Interviewer: The binder covers an exposed strand edge, parts of two helices and nearby loops on its target, the HTH LytTR-type domain-containing protein from Tetragenococcus osmophilus. It is a 63-residue minibinder.

The target sequence is MIMVNMEEILAIEASKGVTKIYTKTKTYQTQTSLTYWQQKLDKQMFMRVHRSFVVKIDEIQEIQPWFNHTYRLTLTGDLKIPVSRSYLKSFREKVGI

The starting binder is EEMPTIRVKRVVIDGEIYFIAYSIDPDGWVRVSFNKRQRERAEEILRELRRAFGPDARFKIIR

Predicted structure:
């Protein structure tokens, strides 16, 4: 069992049967689902932006226009995460864009 | 024509968390975009942003 400090989490990615937890120091892998993490994490600070990604909103450093009228986010540590079309409305409303 | 980087600032007012998108234009103005919820609290949000950016910060609200 790996104990992860929630304040260090940048983003969580679901990828082919594993879930990657990106933190400021290292990346952890776990078998728990993206949905589990979405429900466990503080909904005021974390948000799902893609079927495969949950991000900590405070760690977003840049929002760039991207293909098909979507966005690409750059987080702390130069981590690049897409905002997919299904999540655009909620994302825009959350950050006011 | 180059668009400034859009960034996010967290603001807390009465226990409510707001995430504010902003950029800094070439003239040094902090350009801020508000949704409906944020516009209802705009004066309070700008006050908190001024505390974070300093008393000389200049703000434009771009909708």

How do they meet?

Designer: The binder's first strand pairs with the target's backbone at Ile63. Its second strand reaches target Met45, Ile57, Asp58, Lys94 and Val95, and a loop meets target Glu93 and Gly96. All structures and binding outcomes here come from computation, not measurement. Each mutant is compared with the parent, the best binder so far.

Interviewer: Binder Phe34, a loop residue grazing target Gly96, becomes Met. Tell me if that compromises predicted binding.

Designer: It doesn't; it strengthens it, and this mutant becomes the parent. Met34 also just grazes Gly96, while binder Phe19 gains contact with target Val95, so the benefit may be indirect.

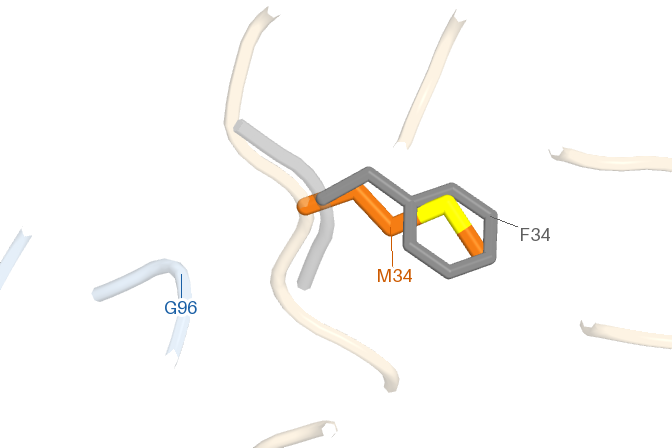
Phe34 to Met near target Gly96, with the old side chain gray, the new one orange and target residues blue. The close-ups each come from a single predicted structure, whose polar contacts are dashed; a bond that most other predictions lack is treated as absent in the text.

Interviewer: Explain what Ile6 to Arg with Phe19 to Trp does to modelled binding. Ile6, in the first strand, pairs with and rests against target Ile63. Phe19, in the second, lies against target Met45, Ile57, Asp58, Lys94 and Val95.

Designer: It enhances it, and both replacements carry forward. Arg6 keeps the backbone pairing but loses the packing. Trp19 keeps every neighbor and adds a hydrogen bond to the backbone of target Gln44. That may help, though this pair alone can't assign credit.

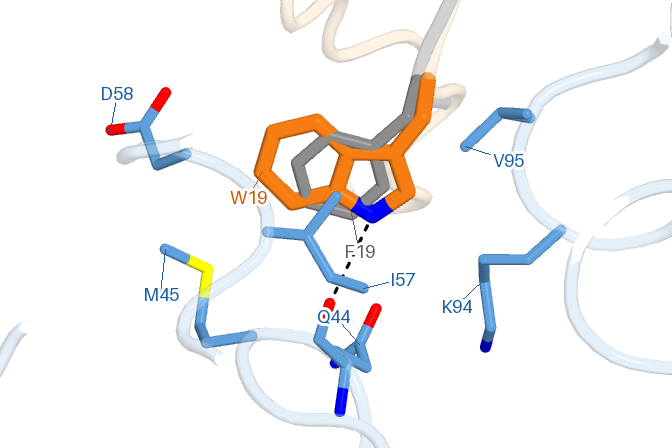
Phe19 to Trp among target Gln44, Met45, Ile57, Asp58, Lys94 and Val95.

Interviewer: Can Trp19 to Phe alone, changing the residue that bonds to target Gln44, out-bind the parent in the predictions?

Designer: No, it falls short. Phe reaches the other five neighbors but lacks the ring NH for that bond. With Arg6 held constant, Trp is favored, probably for its broader ring and its hydrogen-bond donor.

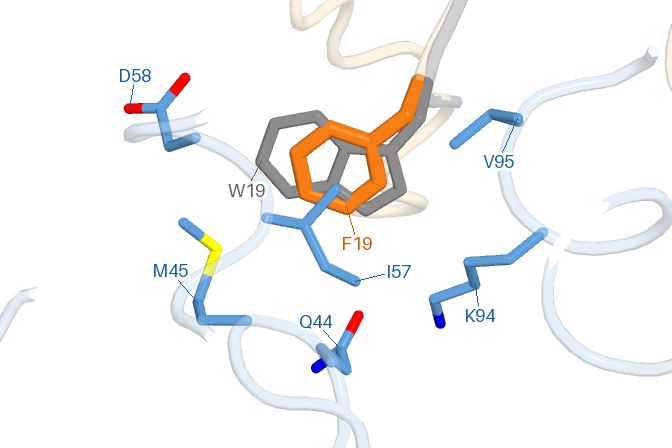
Trp19 to Phe among target Gln44, Met45, Ile57, Asp58, Lys94 and Val95.

Interviewer: Binder Arg7, in the first strand, brushes target Gln61 and Glu62. Tell me if Arg7 to Ser compromises computed binding.

Designer: No, it is essentially intact, and the parent stays. Ser7 hydrogen-bonds to the Gln61 backbone, apparently an even trade.

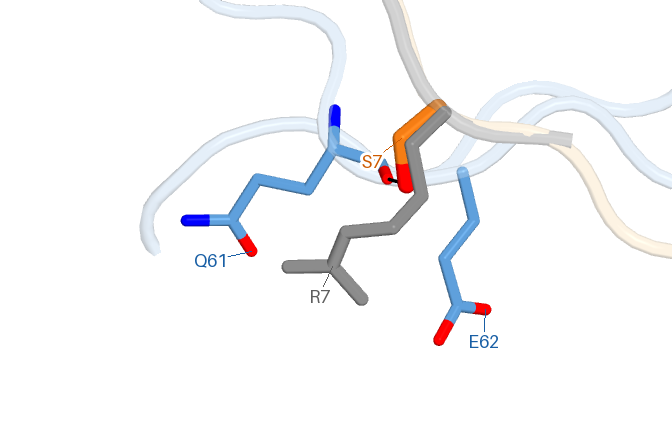
Arg7 to Ser beside target Gln61 and Glu62.

Interviewer: Binder Met3, in the opening loop, rests on target Pro65. Explain what Met3 to Gln does to expected binding.

Designer: It impairs it. The binder sits differently, with Gln3 only skimming target Tyr71 and Arg92. A polar amide may suit proline's nonpolar ring less well than Met does.

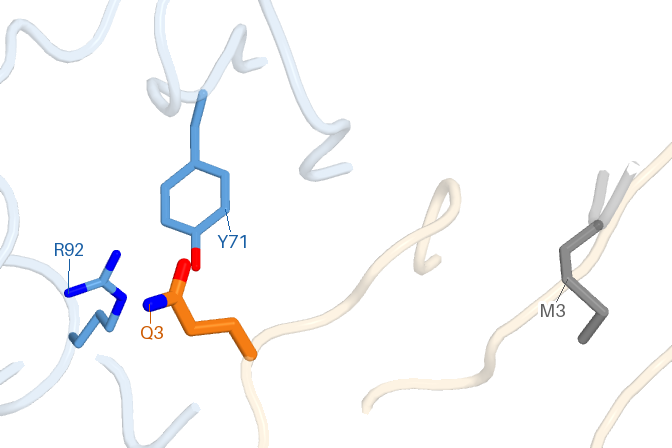
Met3 to Gln near target Tyr71 and Arg92, with the old binder laid onto the new pose.

Interviewer: Take Arg10 to Asp, Trp19 to Phe, Asn35 to Tyr and Gln38 to Thr. Arg10 grazes target Met45 and Asp58, and Trp19 holds its patch. Asn35, in a loop, bonds to target Glu93's backbone and touches Gly96, while helical Gln38 skims target Lys94 through Gly96. Is this mutant predicted to out-bind the parent?

Designer: No, it falls far short, with no reliable placement on the target. Asp10 might repel target Asp58, and two hydrogen-bonding side chains are gone, but the causes can't be separated.

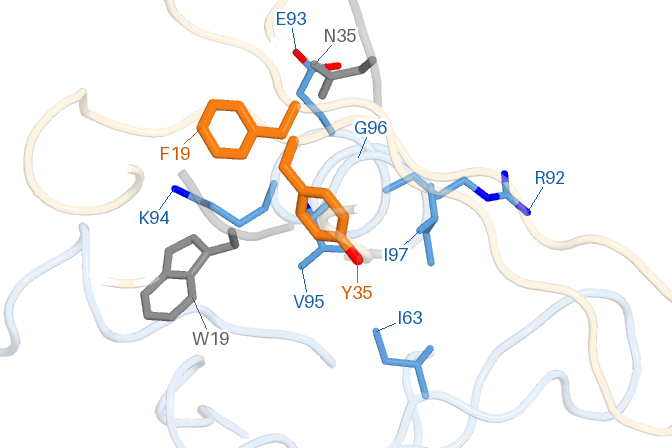
Trp19 to Phe and Asn35 to Tyr near target Ile63 and Arg92 through Ile97, with the mutant laid onto the parent's pose.

Interviewer: Tell me if Asn35 to Trp alone, at the contact with target Glu93 and Gly96, compromises predicted binding.

Designer: Yes, severely. Trp35 lies against target Arg92, Glu93 and Gly96, but the hydrogen bond disappears. Exposed backbone here seems to suit a compact polar partner better than a bulky ring.

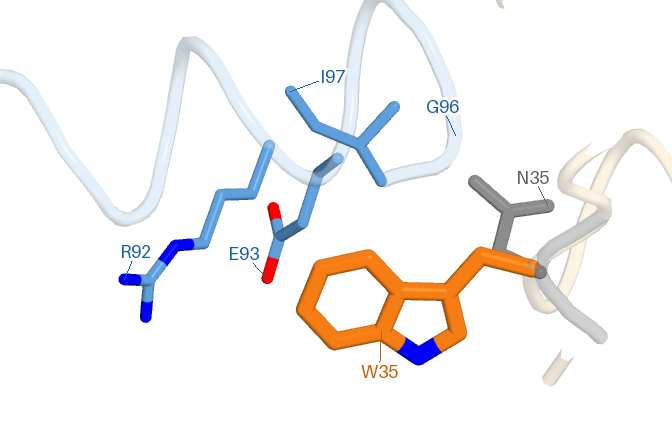
Asn35 to Trp beside target Arg92, Glu93, Gly96 and Ile97.

Interviewer: Explain what Trp19 to Tyr with Ser33 to Glu does to modelled binding. Trp19 spans its usual patch, and loop residue Ser33 lightly touches target Gly96 and Ile97.

Designer: It impairs it. Tyr19 keeps the bond to target Gln44 but loses Met45, while Glu33 leans on Ile97. Either thinner packing or a charge beside a nonpolar residue could be responsible.

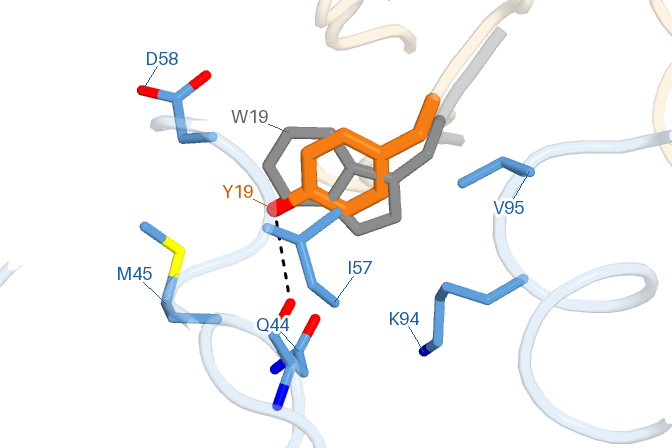
Trp19 to Tyr among target Gln44, Met45, Ile57, Asp58, Lys94 and Val95.

Interviewer: Consider Thr5 to Phe, Ile17 to Val, Trp19 to Ser and Gln38 to Ile. Thr5 contacts target Glu62 and Gln64, Ile17 contacts target Gln44, Trp19 covers its patch, and Gln38 skims target Lys94 through Gly96. Can this mutant out-bind the parent, as computed?

Designer: No, it falls far short, and no dependable complex emerges. Ser is too small to cover what Trp does, a plausible cause, though any of the four could contribute.

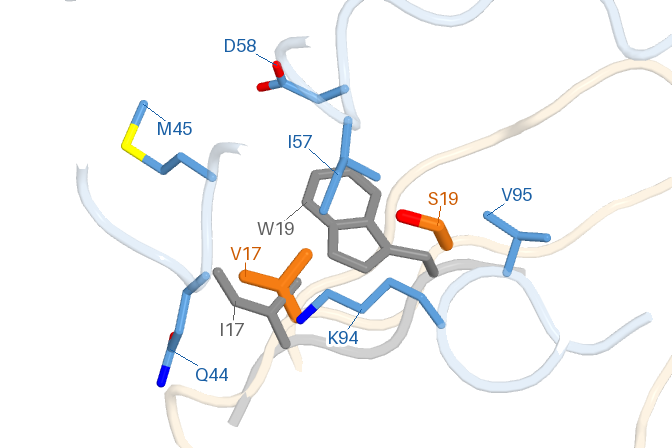
Trp19 to Ser and Ile17 to Val near target Gln44, Met45, Ile57, Asp58, Lys94 and Val95.

Interviewer: Binder Pro4, in the opening loop, has only glancing contact with target Ile63 and Pro65. Tell me if Pro4 to Arg compromises expected binding.

Designer: It doesn't; it strengthens it, giving a new parent. Arg4 touches the same residues just as faintly, so the contacts leave the gain unexplained.

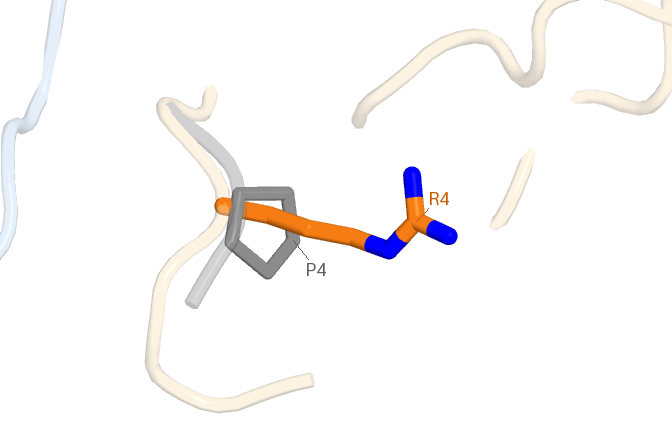
Pro4 to Arg, with no target residue close enough to be drawn.

Interviewer: Explain what Val8 to Leu, Ser33 to Pro, Ile61 to Val and Ile62 to Val do to predicted binding. In this parent, first-strand Val8 touches target Ile63, and Ser33 bonds to target Gly96's backbone. The two binder isoleucines make no lasting target contact.

Designer: They enhance it, and all four carry forward. Leu8 reaches target Ile60, Ile63 and Val95, Pro33 gives up the hydrogen bond, and both valines stay off the interface. Fuller packing in that hydrophobic cluster is a likely reason, but Leu8 isn't tested separately.

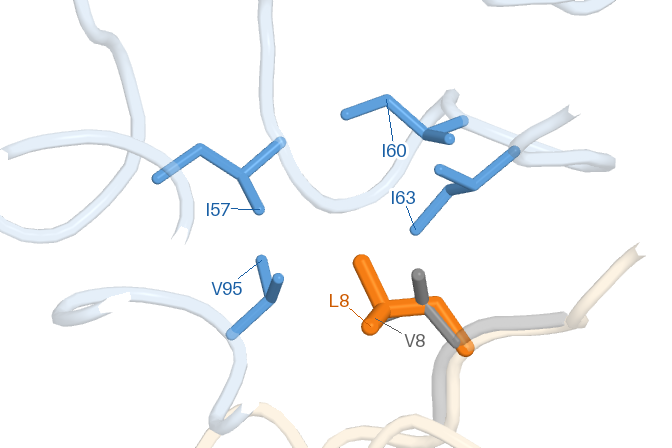
Val8 to Leu among target Ile57, Ile60, Ile63 and Val95.

Interviewer: Now Arg6 to Tyr, Arg7 to Tyr, Leu8 to Met and Asn35 to Leu. Arg6 pairs with target Ile63 and touches Ile97, and Arg7 now forms a salt bridge with target Glu62. Leu8 sits in its cluster, and Asn35 bonds to target Glu93. Is this mutant expected to out-bind the parent?

Designer: No, it falls far short. Tyr6 keeps the pairing, but Tyr7 loses the salt bridge, Met8 loses target Val95, and Leu35 loses the Glu93 bond. Binder Ile17 and Trp19 also give up their hold on target Gln44. The losses may add up.

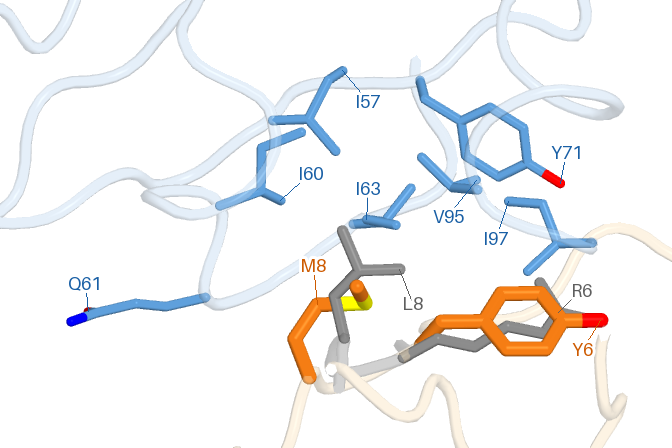
Leu8 to Met and Arg6 to Tyr near target Ile60, Ile63, Val95 and Ile97.

Interviewer: Tell me if Trp19 to Phe, Pro33 to Ala, Lys36 to Arg and Gln38 to Arg compromise modelled binding. Trp19 bonds to target Gln44, Pro33 and Gln38 graze the region around target Gly96, and Lys36 has no stable contact.

Designer: No, it is about level, and the parent stays. Phe19 loses target Gln44 and Val95, and binder Ala21 and Asn35 lose their bonds to target Val95 and Glu93. However, Arg38 bonds to target Lys94's backbone, and Asn35 pairs backbones with target Gly96. These new bonds may compensate.

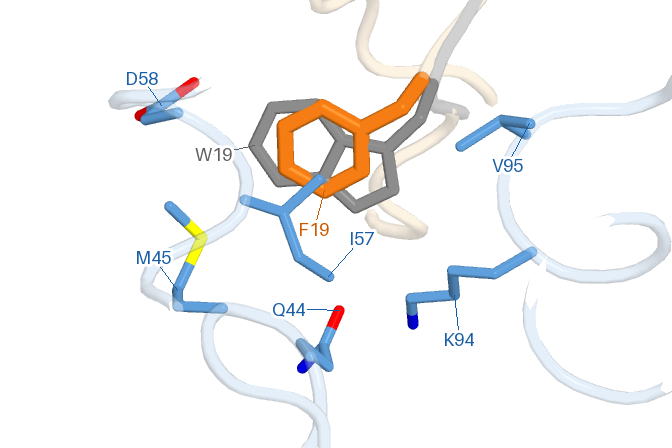
Trp19 to Phe among target Gln44, Met45, Ile57, Asp58, Lys94 and Val95.

Interviewer: Explain what Glu2 to Lys, Arg6 to Gln, Arg7 to Ile and Leu8 to Phe do to computed binding. Glu2 brushes target Pro65, Arg6 pairs with target Ile63, Arg7 bridges to target Glu62, and Leu8 occupies the hydrophobic cluster.

Designer: They impair it badly. The binder shifts so that Phe8, instead of residue 6, pairs with target Ile63. Phe8 misses target Ile60 and Val95, and Ile7 can't form a salt bridge. The strand seems to slip out of register, though no single replacement can be blamed.

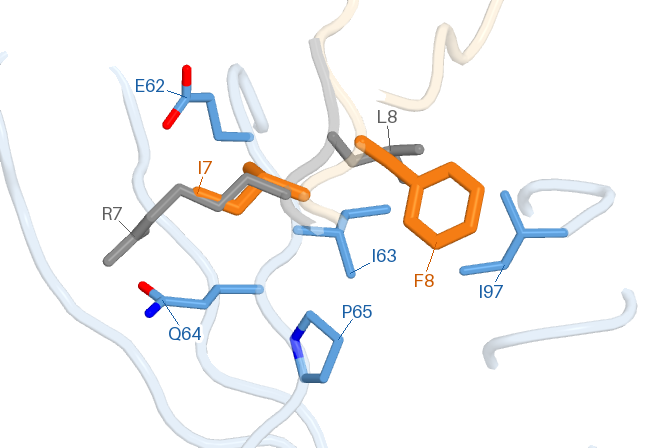
Leu8 to Phe and Arg7 to Ile near target Glu62 through Pro65 and Ile97, with the old binder laid onto the new pose.

Interviewer: Binder Thr5 rests on target Glu62, and Arg10 grazes target Met45 and Asp58. Can Thr5 to Ala with Arg10 to Tyr out-bind the parent in the predictions?

Designer: No, it falls far short, with no trustworthy docked position. Losing Thr5's packing or the positive charge near target Asp58 might matter, but such modest contacts hardly explain the size of the drop.

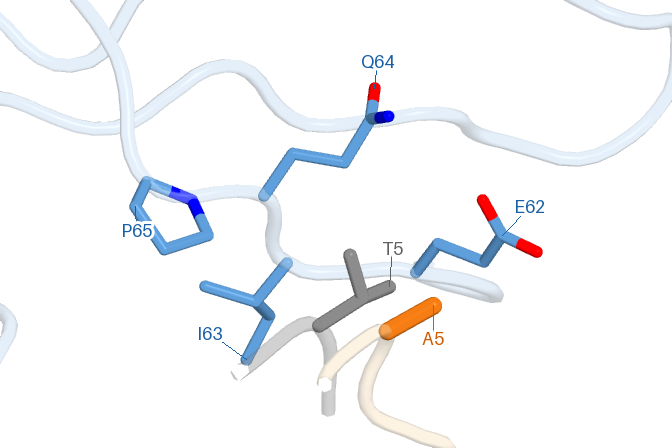
Thr5 to Ala near target Glu62, Ile63, Gln64 and Pro65, with the mutant laid onto the parent's pose.

Interviewer: Binder Leu8 nestles against target Ile60, Ile63 and Val95. Tell me if Leu8 to Gln compromises expected binding.

Designer: Yes, severely. The binder repositions, and Gln8 pairs backbones with Ile63 while losing all that packing. Burying an amide among nonpolar side chains is probably too costly.

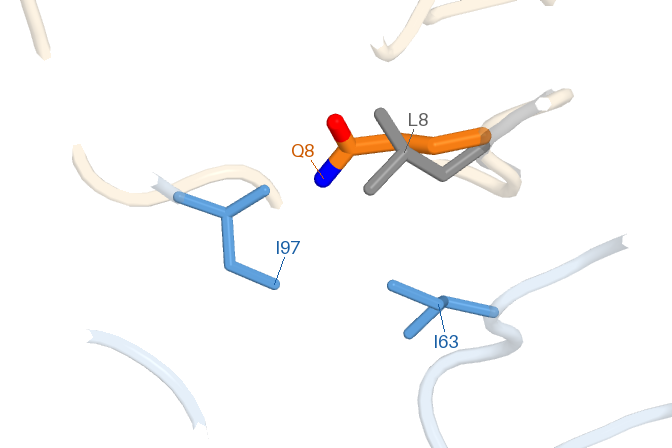
Leu8 to Gln near target Ile63 and Ile97, with the old binder laid onto the new pose.

Interviewer: Explain what Arg6 to Ile with Trp19 to Tyr does to predicted binding. Arg6 touches target Ile63 and Ile97, and Trp19 spans its patch from target Gln44 to Val95.

Designer: It impairs it greatly. Ile6 keeps the pairing and packs against Ile63 instead of Ile97. Tyr19 bonds to target Asp58 and still touches Ile57, but loses Gln44, Met45, Lys94 and Val95. That shrunken footprint may be the cause, though both replacements could contribute.

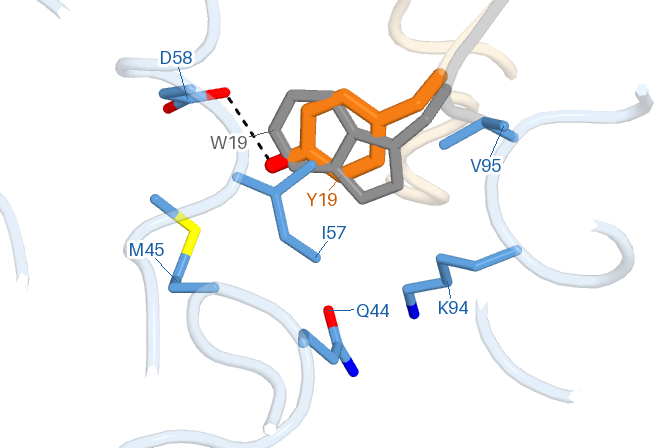
Trp19 to Tyr among target Gln44, Met45, Ile57, Asp58, Lys94 and Val95.

Interviewer: Which design comes out best?

Designer: The current parent, carrying Arg4, Arg6, Leu8, Trp19, Pro33, Met34, Val61 and Val62. It is predicted to bind far better than the start, with a confidently modelled interface.

Its sequence is EEMRTRRLKRVVIDGEIYWIAYSIDPDGWVRVPMNKRQRERAEEILRELRRAFGPDARFKVVR

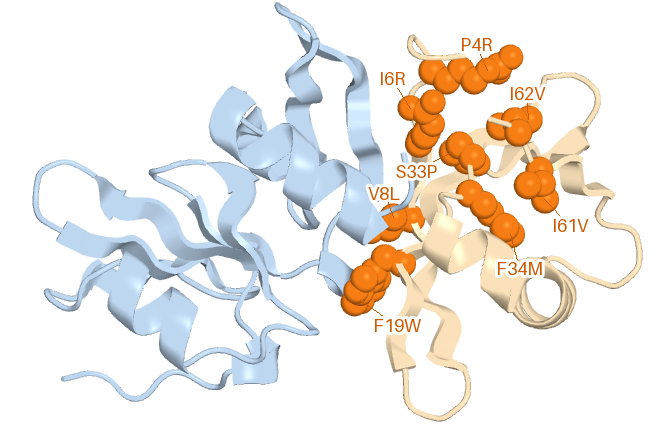
The final complex, with the target pale blue, the binder pale orange and side chains that differ from the start as orange spheres.

Interviewer: What does this target want from a binder?

Designer: The predictions favor backbone pairing of binder residue 6 with target Ile63 and residue 21 with target Val95, supported by three side chains. Binder position 8 suits a branched hydrophobe such as Leu against target Ile60, Ile63 and Val95. Position 19 suits Trp, which covers target Met45, Ile57, Asp58, Lys94 and Val95 and bonds to Gln44, although Phe ties when accompanied by other replacements. Position 35 suits compact, polar Asn against the target backbone around Glu93 and Gly96.

Binder Thr5 and Arg7 against target Glu62, and Ile17 against target Gln44, complete the interface, though Ser is tolerated at 7 in an earlier parent. The predictions argue against Gln at 3 or 8 and a bulky ring at 35. Less certainly, since those replacements come in groups, they discourage a small residue at 19 and replacing Thr5 or Arg10.